Client: What is the target, and where does the antibody sit on it?

Consultant: It is a Pseudomonas protein containing an RNA polymerase sigma-70 region 4 domain. The site spans helices and loops toward the C-terminal end of the sequence. Predicted interface quality underlies every verdict on binding here, so structures and outcomes alike are computed, not measured.

Client: The target sequence is: MARQPITTLVRGERLTLREISDRYGIAYEAVRERYYRAKKRGEDLVKPSQKARQTKRLALALLEQEVPGVQVARALGCTPQVVSYYKVTYRN

The starting antibody Fv, numbered sequentially along each chain, is: VH: QVKLVQSGAEVKKPGASVKVSCKASGYAFKFFALAWVRQAPGQGLEWIGEIIPLVGRPNYAQKFQGRATMTADTSTSTVYMELSSLRSEDTAVYYCARGGRPDRGFDVWGQGTTVTVSS VL: DIQMTQSPSSLSASVGDRVTITCQASQDVYKYLNWYQQKPGKAPKLLIYYASRLESGVPSRFSGSGSGTDYTFTISSLQPEDIATYYCQQDYGNPVTFGGGTKVEIK

What happens with heavy Arg101→Gly/light Asp91→Glu/light Asn94→Asp?

Consultant: Heavy Arg101 lies against target Gln65, Glu66 and Val67, hydrogen-bonding to the Gln65 backbone. Both light residues meet target Arg74. The variant ranks lower than the start and has no reliable pose. Losing the arginine's contacts may matter, but the edits cannot be separated.

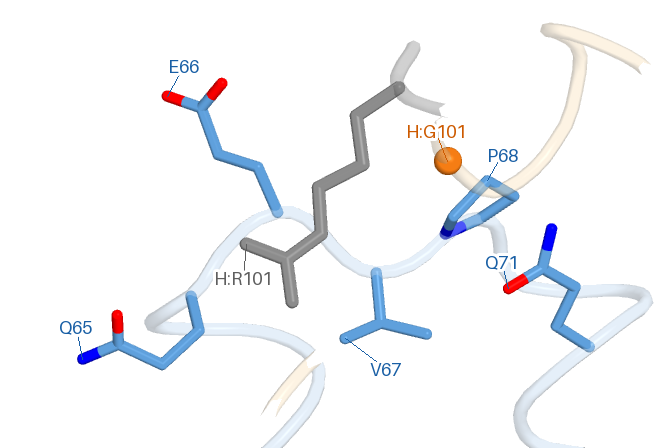
Heavy Arg101→Gly overlaid on the earlier pose near target Gln65, Glu66 and Val67, with the old side chain gray, the new orange and the target blue. Dashes in these pictures mark polar contacts in a single prediction; only those that persist from model to model count as bonds in the text.

Client: And heavy Asp103→Phe/light Asn94→Gln?

Consultant: Heavy Asp103 grazes target Pro68, and light Asn94 rests on target Arg74. The pair is expected to hurt. Its placement is uncertain, so contacts offer no explanation.

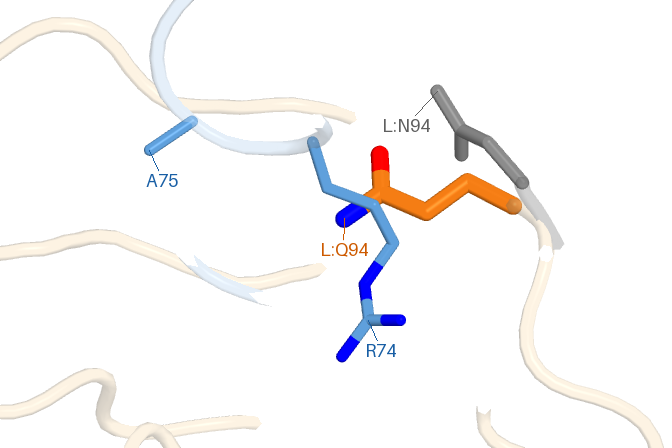
Light Asn94→Gln overlaid on the earlier pose, beside target Arg74 and Ala75.

Client: What about heavy Glu50→Gln/heavy Pro102→Lys?

Consultant: Glu50, in CDR-H2, forms a salt bridge with target Arg74, while Pro102, in CDR-H3, has no lasting contact. Predicted affinity increases greatly, making this the current lead. Heavy Gln50 hydrogen-bonds to target Gln71 and lies against Arg74. Heavy Lys102 meets target Glu66 through a salt bridge and a backbone-to-backbone hydrogen bond. Proline lacks an amide hydrogen, so replacing it may enable that pairing, though either edit could contribute.

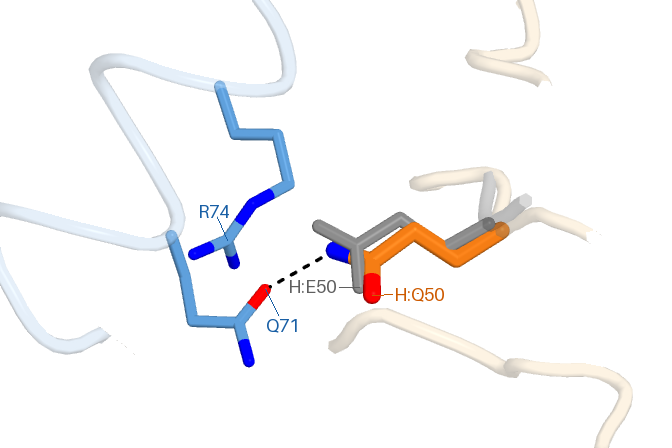
Heavy Glu50→Gln with target Gln71 and Arg74.

Client: How does heavy Arg57→Gly/heavy Arg104→Leu/light Tyr92→Ala compare?

Consultant: Heavy Arg57 brushes target Ala75 and Leu76, and heavy Arg104 brushes Pro68. Light Tyr92 covers target Pro80 and hydrogen-bonds to Gln81. This variant ranks far lower than the current lead, without a dependable pose. Stripping away large side chains plausibly removes supporting surface.

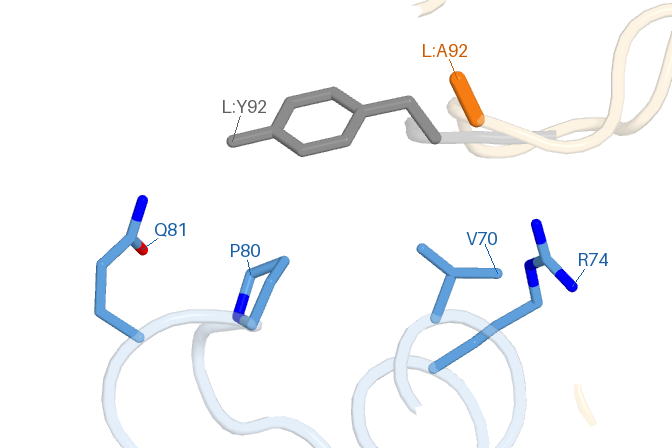
Light Tyr92→Ala with target Val70, Arg74, Pro80 and Gln81.

Client: Take heavy Phe31→Leu/heavy Ile52→Phe/light Asp91→Asn.

Consultant: Heavy Phe31 sits on target Leu62 and Gln65, and heavy Ile52 on Leu62 and Ala75. Light Asp91 holds target Arg74 by a salt bridge and its own backbone. The combination is predicted to impair binding severely, and no trustworthy pose emerges. A ring at heavy 52 might crowd the hydrophobic patch, but that is conjecture.

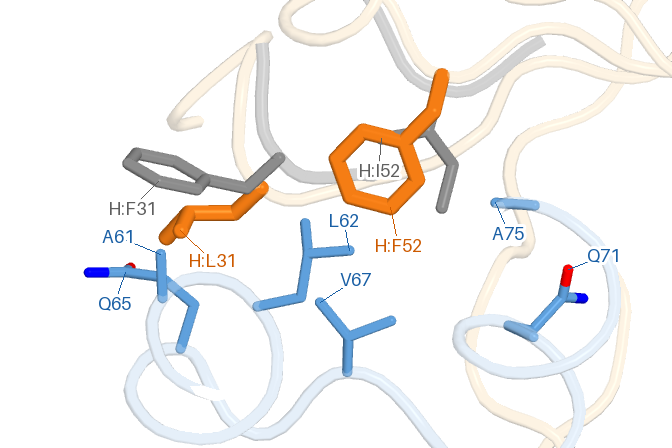
Heavy Phe31→Leu and heavy Ile52→Phe overlaid on the earlier pose near target Leu62, Gln65 and Ala75.

Client: What of light Asp91→Glu/light Tyr92→Gly?

Consultant: These CDR-L3 neighbours touch target Arg74 and the Pro80–Gln81 stretch, respectively. Predicted affinity decreases. Light Glu91 keeps the backbone bond and reaches target Gln71, but loses the salt bridge, and heavy Gln50 loses its bond to Gln71. Light Gly92 makes no stable contact. The missing ring and rearranged polar bonds could both be costly.

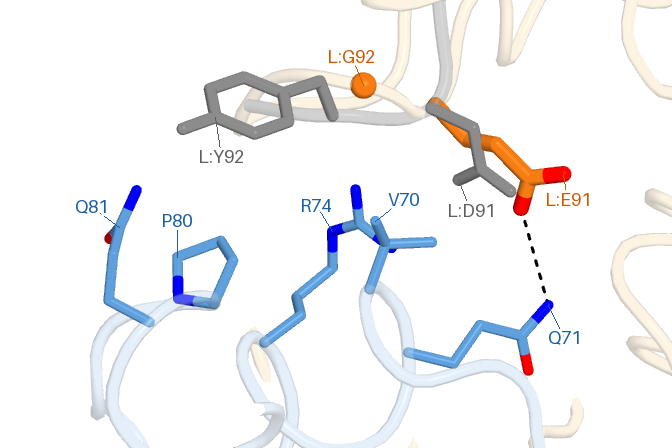
Light Asp91→Glu and light Tyr92→Gly with target Gln71, Arg74, Pro80 and Gln81.

Client: Suppose the edits are heavy Phe32→Asn/heavy Gln50→Trp.

Consultant: Heavy Phe32 contacts target Gln65 and Val67, while heavy Gln50 meets Gln71 and Arg74. These edits are expected to hurt badly, and the antibody's position is unresolved. Asparagine offers valine little hydrophobic surface, and tryptophan may be too bulky beside Arg74.

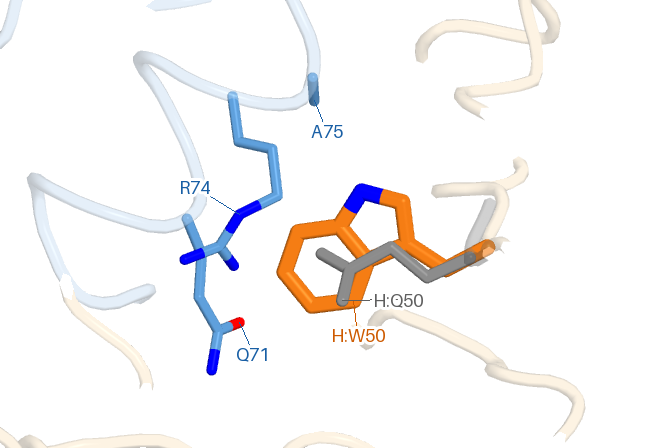
Heavy Gln50→Trp with target Gln71, Arg74 and Ala75.

Client: And heavy Gln50→Glu/heavy Lys102→Tyr?

Consultant: Heavy Gln50 bonds to target Gln71, and heavy Lys102 grips target Glu66 through backbone and charge. The variant ranks about level with the current lead, which stays. Heavy Glu50 regains the Arg74 salt bridge, while heavy Tyr102 keeps the backbone bond and packing with Glu66. This sequence differs from the start only at heavy 102, suggesting that replacing proline matters more than supplying a positive charge.

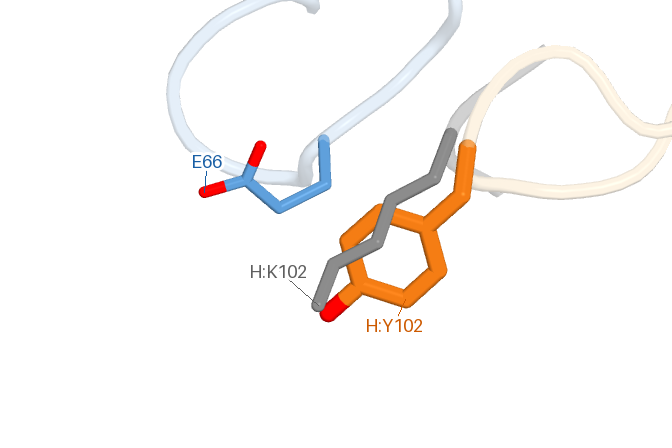
Heavy Lys102→Tyr with target Glu66.

Client: Where does heavy Ala28→Lys/heavy Arg101→Lys/light Asn94→Ser land?

Consultant: Heavy Ala28, in CDR-H1, has no consistent contact. Heavy Arg101 now forms a salt bridge with target Glu66, and light Asn94 leans on target Arg74. The variant is predicted to improve binding and becomes the current lead. Heavy Lys28 hydrogen-bonds to target Gln65, heavy Lys101 lies against Glu66 without the salt bridge, and light Ser94 stays on Arg74. Light Tyr92 loses its Gln81 bond. Lysine's reach at heavy 28 may explain the gain, but no variant isolates it.

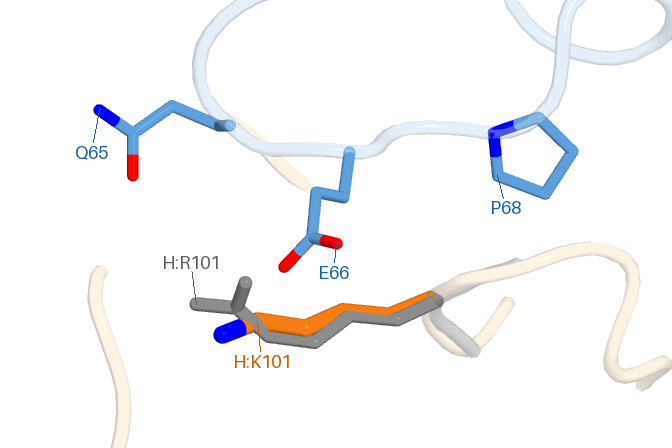
Heavy Arg101→Lys with target Gln65, Glu66 and Pro68.

Client: How about heavy Asp103→Arg/light Tyr92→Ile/light Ser94→Tyr?

Consultant: Heavy Asp103 skims target Pro68, light Tyr92 rests on Pro80, and light Ser94 on Arg74. Predicted affinity decreases sharply. Heavy Arg103 remains peripheral, light Ile92 contacts target Val70 instead, and light Tyr94 hardly reaches Arg74. Heavy Trp47 and Gln50 also lose Arg74, and heavy Arg57 loses a bond to the target Ala75 backbone. The bulky tyrosine may disturb the fit around Arg74.

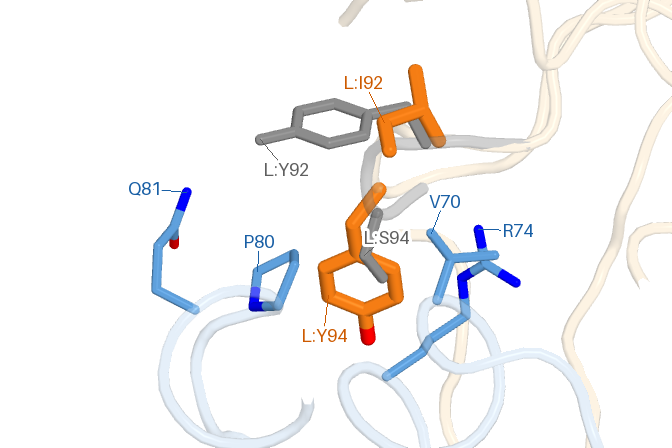
Light Tyr92→Ile and light Ser94→Tyr with target Val70, Arg74, Pro80 and Gln81.

Client: What does heavy Val55→Ile/light Tyr32→Val do?

Consultant: Heavy Val55 touches target Ala75 and Leu76, and light Tyr32 touches Val70. Predicted affinity is essentially unchanged, so neither edit is kept. Heavy Ile55 extends to target Leu58 and Leu62, and light Val32 still meets Val70. Both spots seem to accept other hydrophobic shapes, unless a gain offsets a loss.

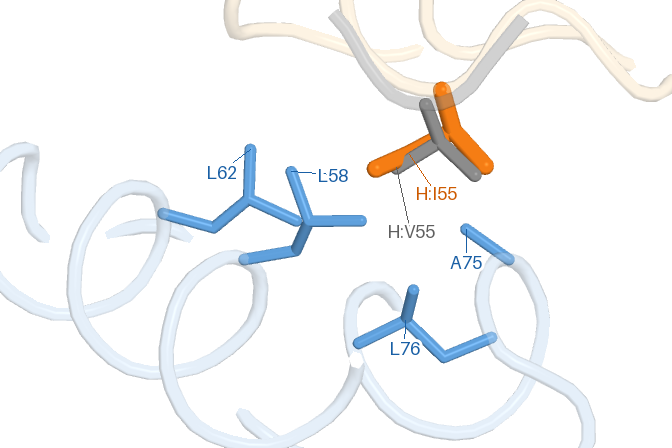
Heavy Val55→Ile with target Leu58, Leu62, Ala75 and Leu76.

Client: And heavy Leu54→Met/heavy Arg57→Ser?

Consultant: Heavy Leu54 lies on target Leu58 and Leu62, and heavy Arg57 hydrogen-bonds to the backbone of Ala75 and Leu76. The pair is expected neither to help nor to hurt, leaving the current lead in place. Heavy Met54 adds target Ala61, while heavy Ser57 only grazes Ala75. Extra packing may compensate for the lost bonds, or both may matter little.

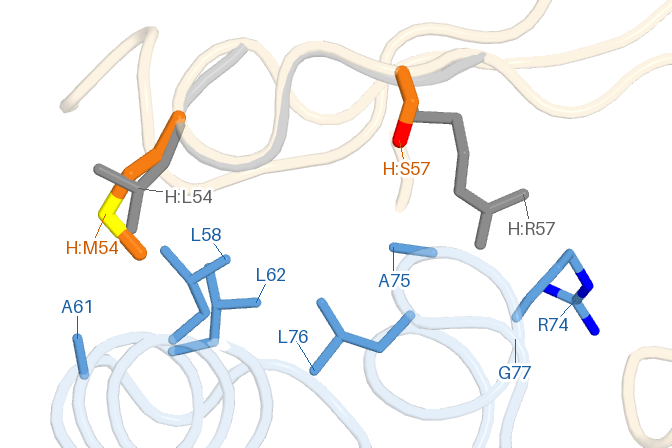
Heavy Leu54→Met and heavy Arg57→Ser with target Leu58, Ala61, Leu62, Ala75 and Leu76.

Client: Consider heavy Phe31→Trp/heavy Asn59→Leu/light Val96→Tyr.

Consultant: Heavy Phe31 covers target Leu62 and Gln65. Heavy Asn59 lies against target Arg74 and bonds to its backbone, while light Val96 just brushes that arginine. The variant ranks much lower, with no credible pose. Every replacement is bulkier, so crowding is a possible cause.

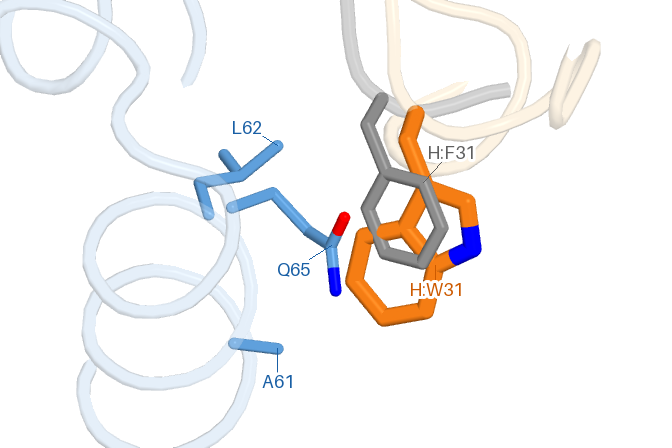
Heavy Phe31→Trp with target Ala61, Leu62 and Gln65.

Client: What about heavy Asp107→Asn/light Pro95→Ser?

Consultant: Neither residue maintains contact with the target. Predicted binding is about the same, and the edits are not carried forward. Heavy Asn107 stays clear, and light Ser95 only skims target Arg74. Light Tyr92 regains its Gln81 bond as light Ser94 loses Arg74. Both edited positions appear marginal.

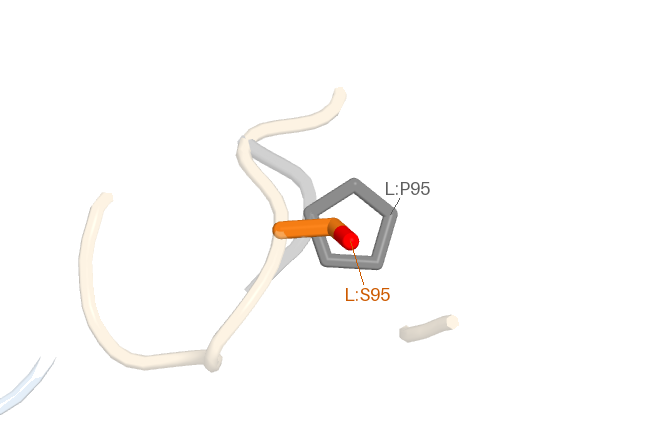
Light Pro95→Ser, with no target residue near enough to draw.

Client: And heavy Phe31→His/heavy Asn59→Lys/light Asp91→Leu?

Consultant: Heavy Phe31 contacts target Leu62 and Gln65. Heavy Asn59 bonds to the target Arg74 backbone, and light Asp91 forms a salt bridge with that arginine. The variant ranks alongside the current lead without replacing it. Heavy His31 preserves the ring's contacts, and heavy Lys59 touches Arg74 without the bond. Light Leu91 keeps its backbone bond to Arg74 and trades the salt bridge for packing on target Val70 and Gln71. That charge therefore seems replaceable, at least in this combination.

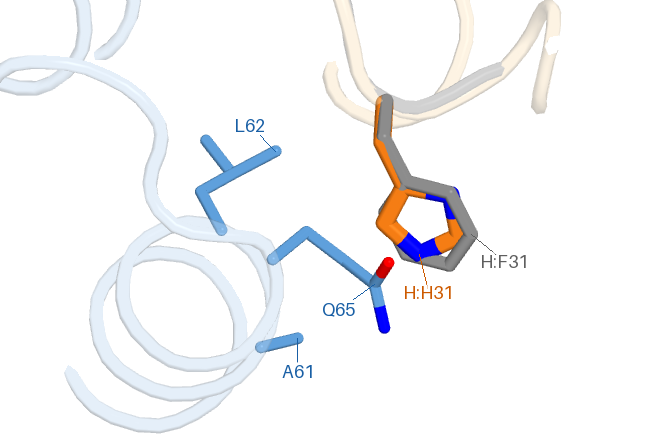
Heavy Phe31→His with target Ala61, Leu62 and Gln65.

Client: Which design is best overall?

Consultant: The one carrying heavy Ala28→Lys/heavy Glu50→Gln/heavy Arg101→Lys/heavy Pro102→Lys/light Asn94→Ser. It ranks far higher than the start, with moderate confidence in its predicted interface.

Its sequence is: VH: QVKLVQSGAEVKKPGASVKVSCKASGYKFKFFALAWVRQAPGQGLEWIGQIIPLVGRPNYAQKFQGRATMTADTSTSTVYMELSSLRSEDTAVYYCARGGKKDRGFDVWGQGTTVTVSS VL: DIQMTQSPSSLSASVGDRVTITCQASQDVYKYLNWYQQKPGKAPKLLIYYASRLESGVPSRFSGSGSGTDYTFTISSLQPEDIATYYCQQDYGSPVTFGGGTKVEIK

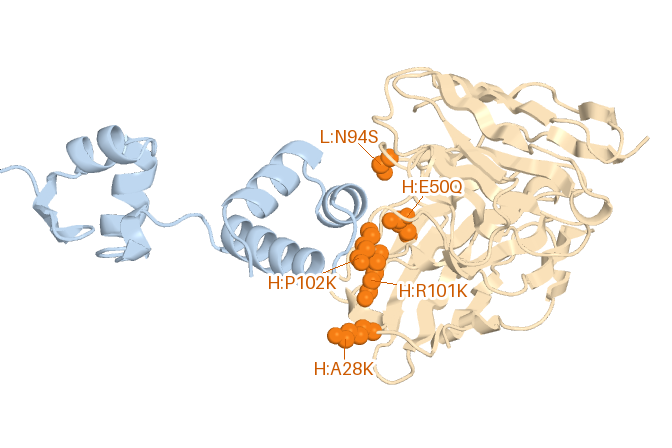
The whole final complex, with the target pale blue, the binder pale orange and side chains that differ from the start as orange spheres.

Client: So what does this target want from a binder?

Consultant: The predictions favor a close fit around target Arg74, with glutamine or glutamate at heavy 50, backbone hydrogen bonds from light 91 and 93, and a small polar residue at light 94. At target Glu66, they favor a backbone partner at heavy 102, where lysine and tyrosine both serve.

The target patch of Leu58, Leu62, Ala75 and Leu76 suits aliphatic side chains at heavy 52, 54 and 55. Near target Gln65 and Val67, the predictions favor phenylalanine or histidine at heavy 31, phenylalanine at heavy 32 and possibly lysine at heavy 28. Tyrosine at light 92 covers target Pro80, and every variant replacing it ranks lower.

They argue against proline at heavy 102 and against large aromatics near Arg74, at heavy 50 or light 94 and 96. The warnings about aromatics and light 92 are less certain, because those edits always come with others.